Student: How does a minibinder grip a helical surface where greasy side chains lie among charged and polar ones? The target is a DUF6285 domain-containing protein from Gammaproteobacteria.

Target sequence: MYSAPPHAQEMISALSRFIRNDVIPQLQPYQQFQSKVAINLLEILRREFHSRGEISERQRQRLQRILDSEVDDLAQLNSQLLDKLRGGDVTCTDMLVKRHIQQSLEENLSISNPRWLEPY

Starting binder: MSRRERRRFLRLLVGIILSLGQENIYSKKFKGMKKEKEIKKKMIDQLYLALVAIDPKEAKETVKKAEKMTPQEIVDYAKKKYLN

Co-folded model of the target and the binder:
């Protein structure tokens, strides 16, 4: 997906590469650890810019179908699902709900920690 | 749900809880990120959402325990309980 200008994904990749390749080797071990944490945050942001729009649209459409709702705000849709599950109005026997939950976990992990999606 | 499907589903949940735990670490190191309280609320919501699809009694018990934990304790608990 294209993001005009600046291309955030490319800028983030360049920063990550610079820090990883040129900065970290010159640091003390504690600073290396902290810098790797910062790089991980940058990589999460890169995937966010790349994928969040499409992922959010898919999650919204599934939730609108499950809840029979015209609401567009994903946060409101998620809150409505939680409320209905807590109240028993939507049961855990609903296969659409179970599939949505699994798909959402996978989609969110693809941004936050895609290595977690790999087989053992 | 088969035993295999349940195991994979719980692994995905642990992955999300770990991601939120990492966000909590970032918030402490890099000021201006979300507060720990907000991150903990997200953890508890994710635990409930995923577990209620498997076992509503487990979901309620886990939420009750997690409300008394720090975000790192929730991470450790989820790894211990659901990764094996």
């Amino acid at each position: 997906m294209y993001s005009a200008p600046p291309h955030a994904q490319e800028m983030i990749s360049a920063l990550s590469r610079f820090i990883r390749n040129d900065v970290i080797p010159q640091l003390q071990p504690y600073q290396q650890f902290q810098s790797k944490v910062a790089i991980n945050l940058l990589e999460i942001l890169r995937r966010e810019f790349h994928s969040r729009g499409e992922i959010s649209e898919r999650q919204r459409q599934r939730l609108q179908r499950i809840l029979d709702s015209e609401v567009d705000d994903l946060a409101q849709l998620n809150s409505q699902l939680l409320d209905k599950l807590r109240g028993g109005d939507v049961t855990c026997t609903d296969m659409l709900v179970k599939r949505h939950i699994q798909q959402s976990l996978e989609e969110n992990l693809s941004i936050s920690n895609p290595r977690w999606l790999e087989p053992y | 749900m088969s035993r295999r499907e349940r195991r994979r589903f719980l692994r995905l949940l642990v992955g999300i809880i770990l991601s939120l735990g990492q966000e909590n670490i970032y918030s402490k190191k890099f000021k201006g990120m979300k507060k720990e309280k907000e991150i903990k609320k997200k953890m508890i919501d994710q635990l409930y959402l995923a577990l209620v699809a498997i076992d509503p009694k487990e979901a309620k018990e886990t939420v009750k325990k997690a409300e008394k934990m720090t975000p790192q304790e929730i991470v450790d608990y989820a790894k211990k309980k659901y990764l094996n």

Tutor: It needs to cover nonpolar patches while leaving polar groups a partner or access to water. The structures and outcomes here are computed, so treat them as likely but unverified by measurement. Each design is compared with the best so far, the incumbent.

Student: What does G15A do, in the binder's first helix?

Tutor: It is predicted to be harmful. Glycine only grazes the target's Leu109 and Trp116. Alanine packs against both, but the binder's Val14 loses Trp116, so the added methyl may displace its neighbor.

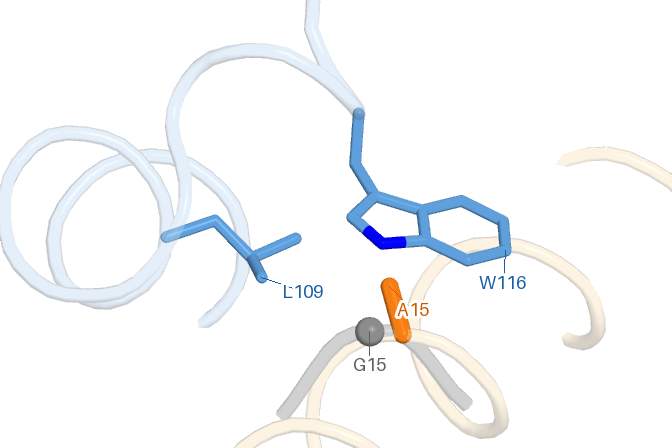
G15A beside target Leu109 and Trp116, with the old residue gray, the new orange and the target blue. The close-ups each come from a single predicted structure, whose polar contacts are dashed; a bond that most other predictions lack is treated as absent in the text.

Student: And G15S?

Tutor: This is also predicted to be damaging. Serine meets the same target pair, and binder Phe30 gains target Val37, but the binder's Phe9, Leu12 and Val14 each lose a partner. Gly15 stays.

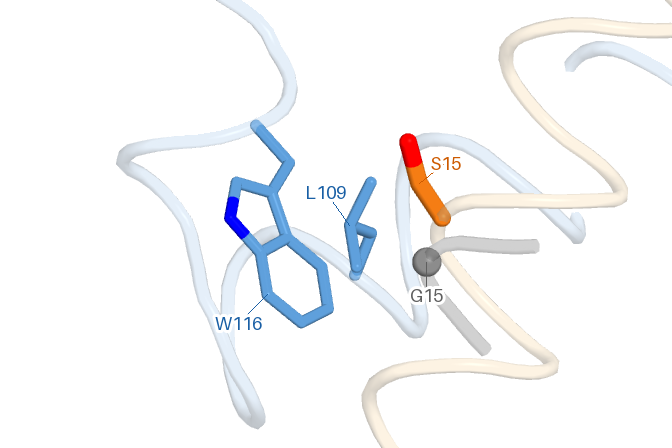
G15S with target Leu109 and Trp116.

Student: What about A53V, in the second helix?

Tutor: The mutation is predicted to be helpful, and this design becomes the incumbent. Alanine hardly reaches the target's Cys92, Lys98 and Ile101, whereas valine rests against Lys98 and Ile101. Its branches probably fill spare room beside isoleucine and lysine's hydrocarbon stem.

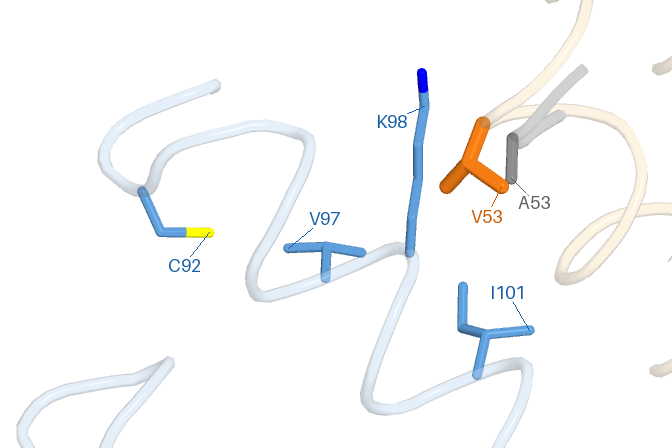
A53V with target Cys92, Val97, Lys98 and Ile101.

Student: How does I25F fare?

Tutor: It is predicted to be harmless, without advancing on the incumbent. Neither side chain at this first-helix position steadily touches the target, and binder Leu49 slips off target Ile101 at no evident cost. Ile25 remains.

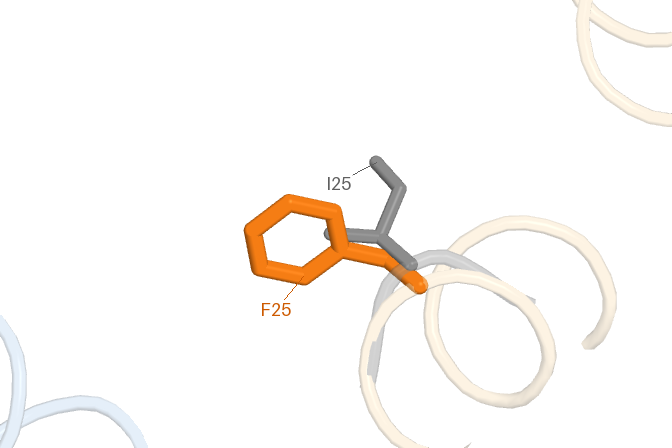
I25F, with no target residue near enough to draw.

Student: And K29Q/Q46V?

Tutor: Together they are predicted to be neutral, so neither is kept. The binder's Lys29 packs against and hydrogen-bonds to target Gln34, while glutamine merely brushes Phe33, Gln34 and Val37. Binder position 46 skims target Leu105 either way. That hydrogen bond appears dispensable.

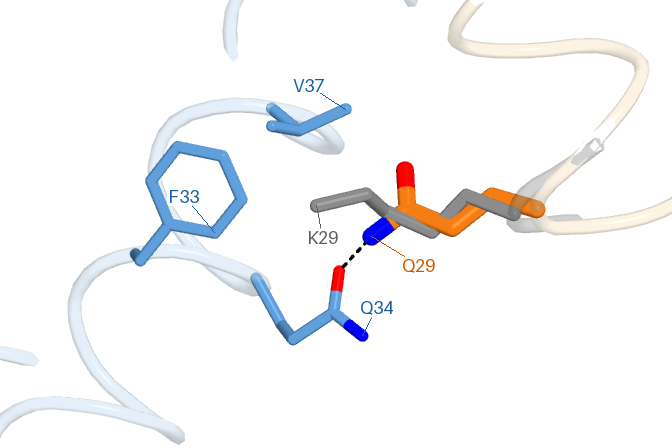
K29Q with target Phe33, Gln34 and Val37.

Student: What happens with Y26R/L49A?

Tutor: The pair is predicted to be advantageous and gives a new incumbent. In the first helix, Tyr26 lies against the target's Val37 and Leu41 and hydrogen-bonds to Asn40; arginine retains only Leu41. In the second, alanine gives up leucine's packing on target Leu81 and Ile101. Binder Gln46 gains target Leu105, while binder Lys29 loosens from target Gln34. These contacts don't explain the improvement, and neither mutation can be credited alone.

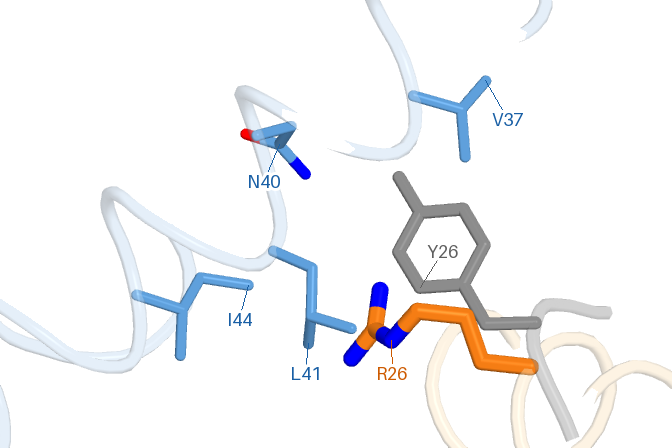
Y26R with target Val37, Asn40, Leu41 and Ile44.

Student: What about G15I?

Tutor: It is predicted to be severely damaging and is dropped. Where glycine sits lightly by the target's Leu109 and Trp116, isoleucine leaves no reliably placed complex. Branching so near the backbone may be hard to accommodate.

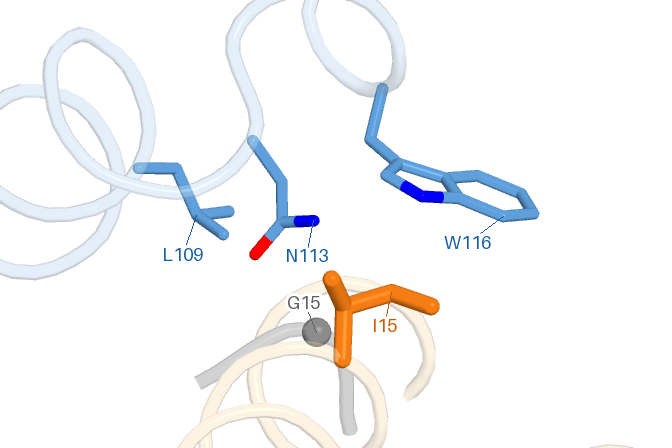
G15I with target Leu109, Asn113 and Trp116.

Student: And L12I/Y48Q?

Tutor: This design is predicted to be very harmful, and the incumbent stands. The binder's Leu12 ordinarily nestles against target Leu105, Glu106 and Leu109, and its Tyr48 against target Leu85 and Arg86. With both changed, the docking becomes uncertain. Altered branching, the lost ring or both could be responsible.

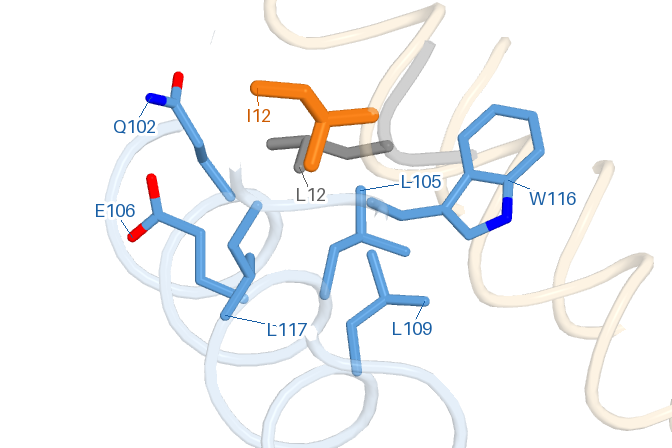
L12I laid onto the earlier design's pose, with target Gln102, Leu105, Glu106, Leu109, Trp116 and Leu117.

Student: How about G15L?

Tutor: Leucine is predicted to be tolerated, though no better, so glycine stays. It packs against the target's Leu109 and Trp116. The binder's Gln22, Arg26 and Phe30 gain contacts while its Phe9, Arg11 and Leu12 lose some, suggesting an even trade. Size alone cannot explain this position, since leucine fares better than smaller alanine and serine, albeit in a different incumbent.

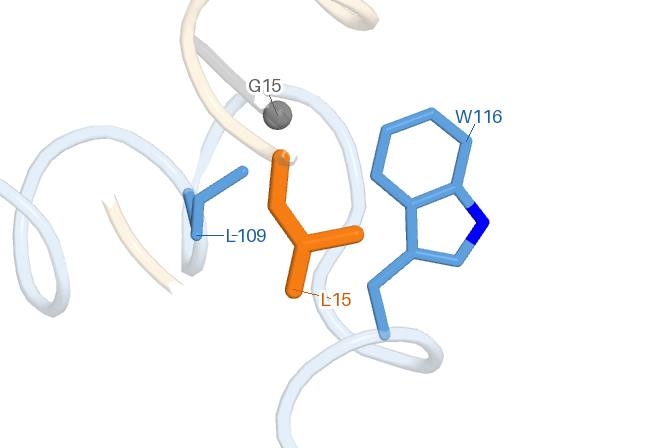
G15L with target Leu109 and Trp116.

Student: What does A50L do?

Tutor: It is predicted to be highly damaging, so Ala50 remains. This second-helix alanine just grazes target Ile101. Leucine reaches target Leu105, but binder Gln46 loses that residue and binder Ile16 loses target Asn108. The bulk plausibly crowds existing packing.

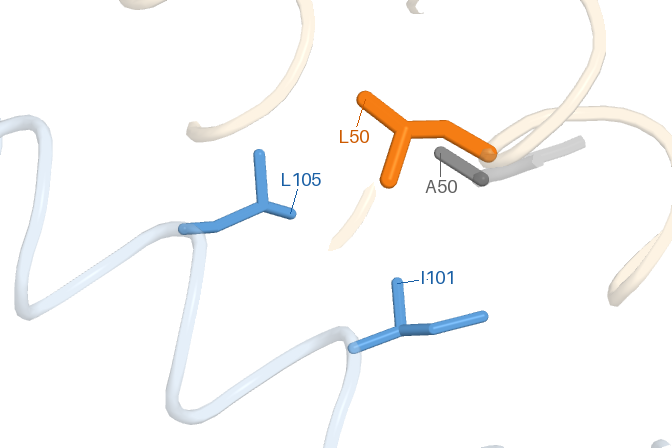
A50L with target Ile101 and Leu105.

Student: And K29M?

Tutor: Methionine is predicted to be helpful, making this the incumbent. Lysine by now scarcely meets target Gln34, whereas methionine lies across Phe33, Gln34 and Val37, and binder Arg26 picks up Val37 too. A flexible, nonpolar chain seems to suit this largely greasy patch better than lysine's charge or glutamine's amide.

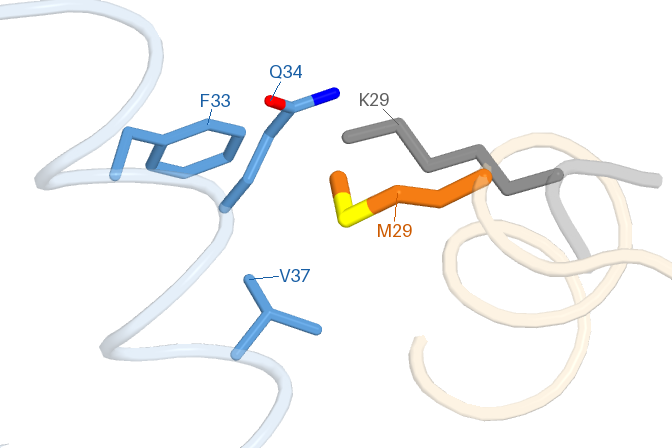
K29M with target Phe33, Gln34 and Val37.

Student: What about Y48T?

Tutor: It is predicted to be harmless but brings no gain, and isn't kept. Threonine exchanges tyrosine's contacts with target Leu85 and Arg86 for Leu82. Binder Met33 gains target Leu41, and binder Gln46 loses target Leu105. The ring seems replaceable.

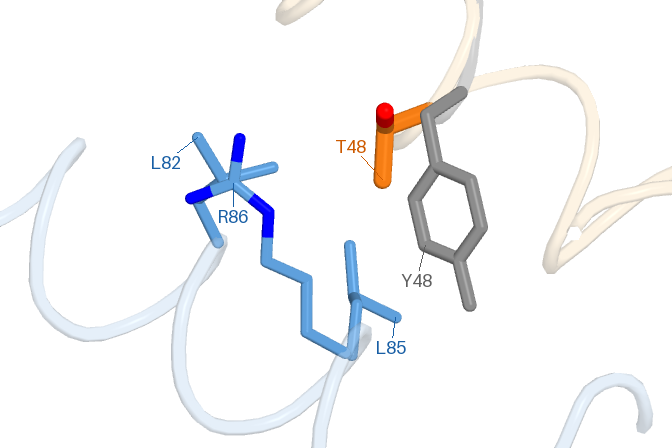
Y48T with target Leu82, Leu85 and Arg86.

Student: How does S19L turn out?

Tutor: It is predicted to be harmful, so serine stays. In the first helix, Ser19 hydrogen-bonds to the target's Ser112. Leucine touches that residue but cannot offer the bond, probably leaving the target's hydroxyl covered and unpartnered.

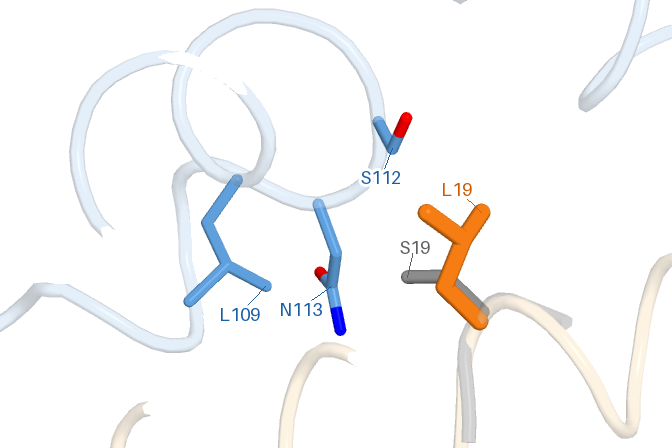
S19L with target Leu109, Ser112 and Asn113.

Student: And Y48F/E67K?

Tutor: The combination is predicted to be neutral, leaving the incumbent unchanged. Phenylalanine preserves the packing on target Leu85 and Arg86, so tyrosine's hydroxyl looks unnecessary. Position 67, in the binder's third helix, makes no lasting target contact with either charge.

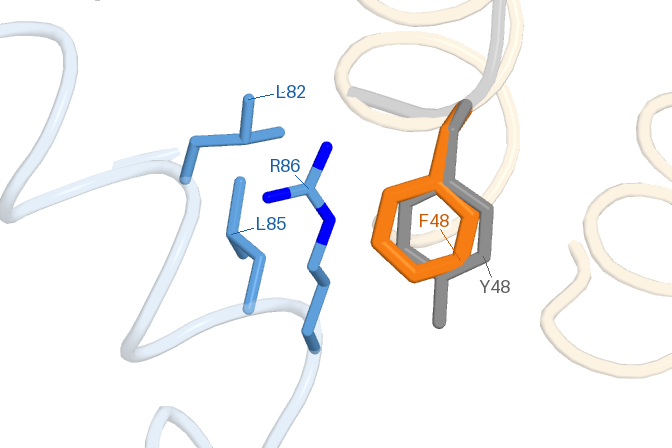
Y48F with target Leu82, Leu85 and Arg86.

Student: What about G15M/F30E?

Tutor: The two are predicted to be severely damaging, and both are discarded. No dependable arrangement of the complex emerges. Methionine adds bulk by the target's Leu109 and Trp116, while glutamate puts charge where the binder's loop residue Phe30 covers target Val37 and Ala38. Either could be the cause.

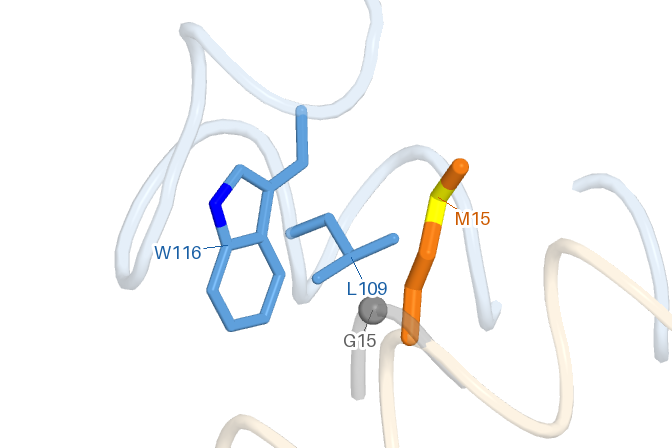
G15M with target Leu109 and Trp116.

Student: And R11L?

Tutor: It is predicted to be tolerated, with no advantage, so Arg11 stays. Both side chains at this first-helix position pack against target Trp116, and the backbone hydrogen bond to it survives, although binder Phe9 loses target Leu105. Arginine's charge apparently matters little here.

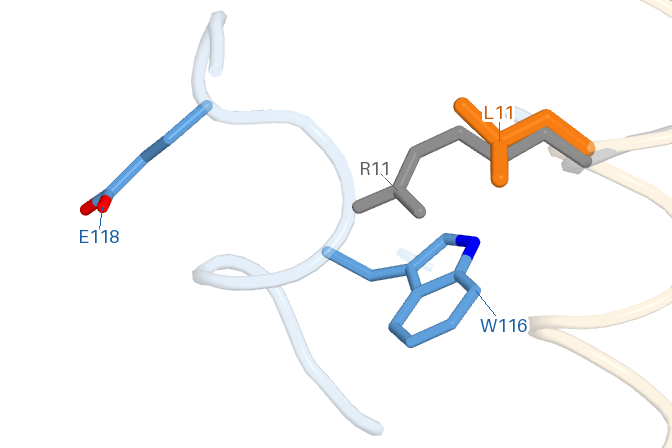
R11L with target Trp116 and Glu118.

Student: Which design is best overall?

Tutor: The one carrying Y26R/K29M/L49A/A53V, which is predicted to be highly advantageous relative to the start and has a confidently modelled interface.

Final binder: MSRRERRRFLRLLVGIILSLGQENIRSKMFKGMKKEKEIKKKMIDQLYAALVVIDPKEAKETVKKAEKMTPQEIVDYAKKKYLN

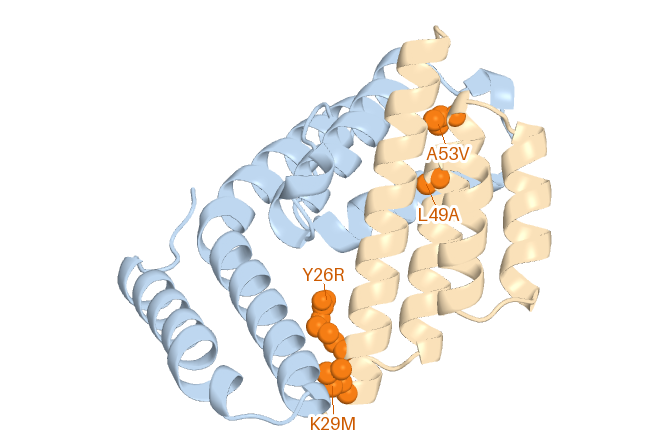
The final complex, with the target pale blue, the binder pale orange and the changed side chains as orange spheres.

Student: So what does this target want?

Tutor: The predictions favor nonpolar packing with a few matched polar groups. The binder's Phe9, Leu12 and Ile16 gather around target Leu105, and its Arg11, Val14, Leu18 and Leu83 around target Trp116. Binder Arg8 and Asp45 form salt bridges with target Glu106 and Arg86, though neither is varied here.

On the binder, they favor methionine at 29 beside Phe30 for the target's Val37 patch, valine at 53, a hydrogen-bonding serine at 19 and a small residue at 50. Arg26 and Ala49 are supported only as a pair, while 11, 25 and 48 allow some variety. Nothing tried beats glycine at 15, and only leucine matches it. Avoid alanine, serine or isoleucine there, leucine at 19 or 50, and the combinations L12I/Y48Q and G15M/F30E.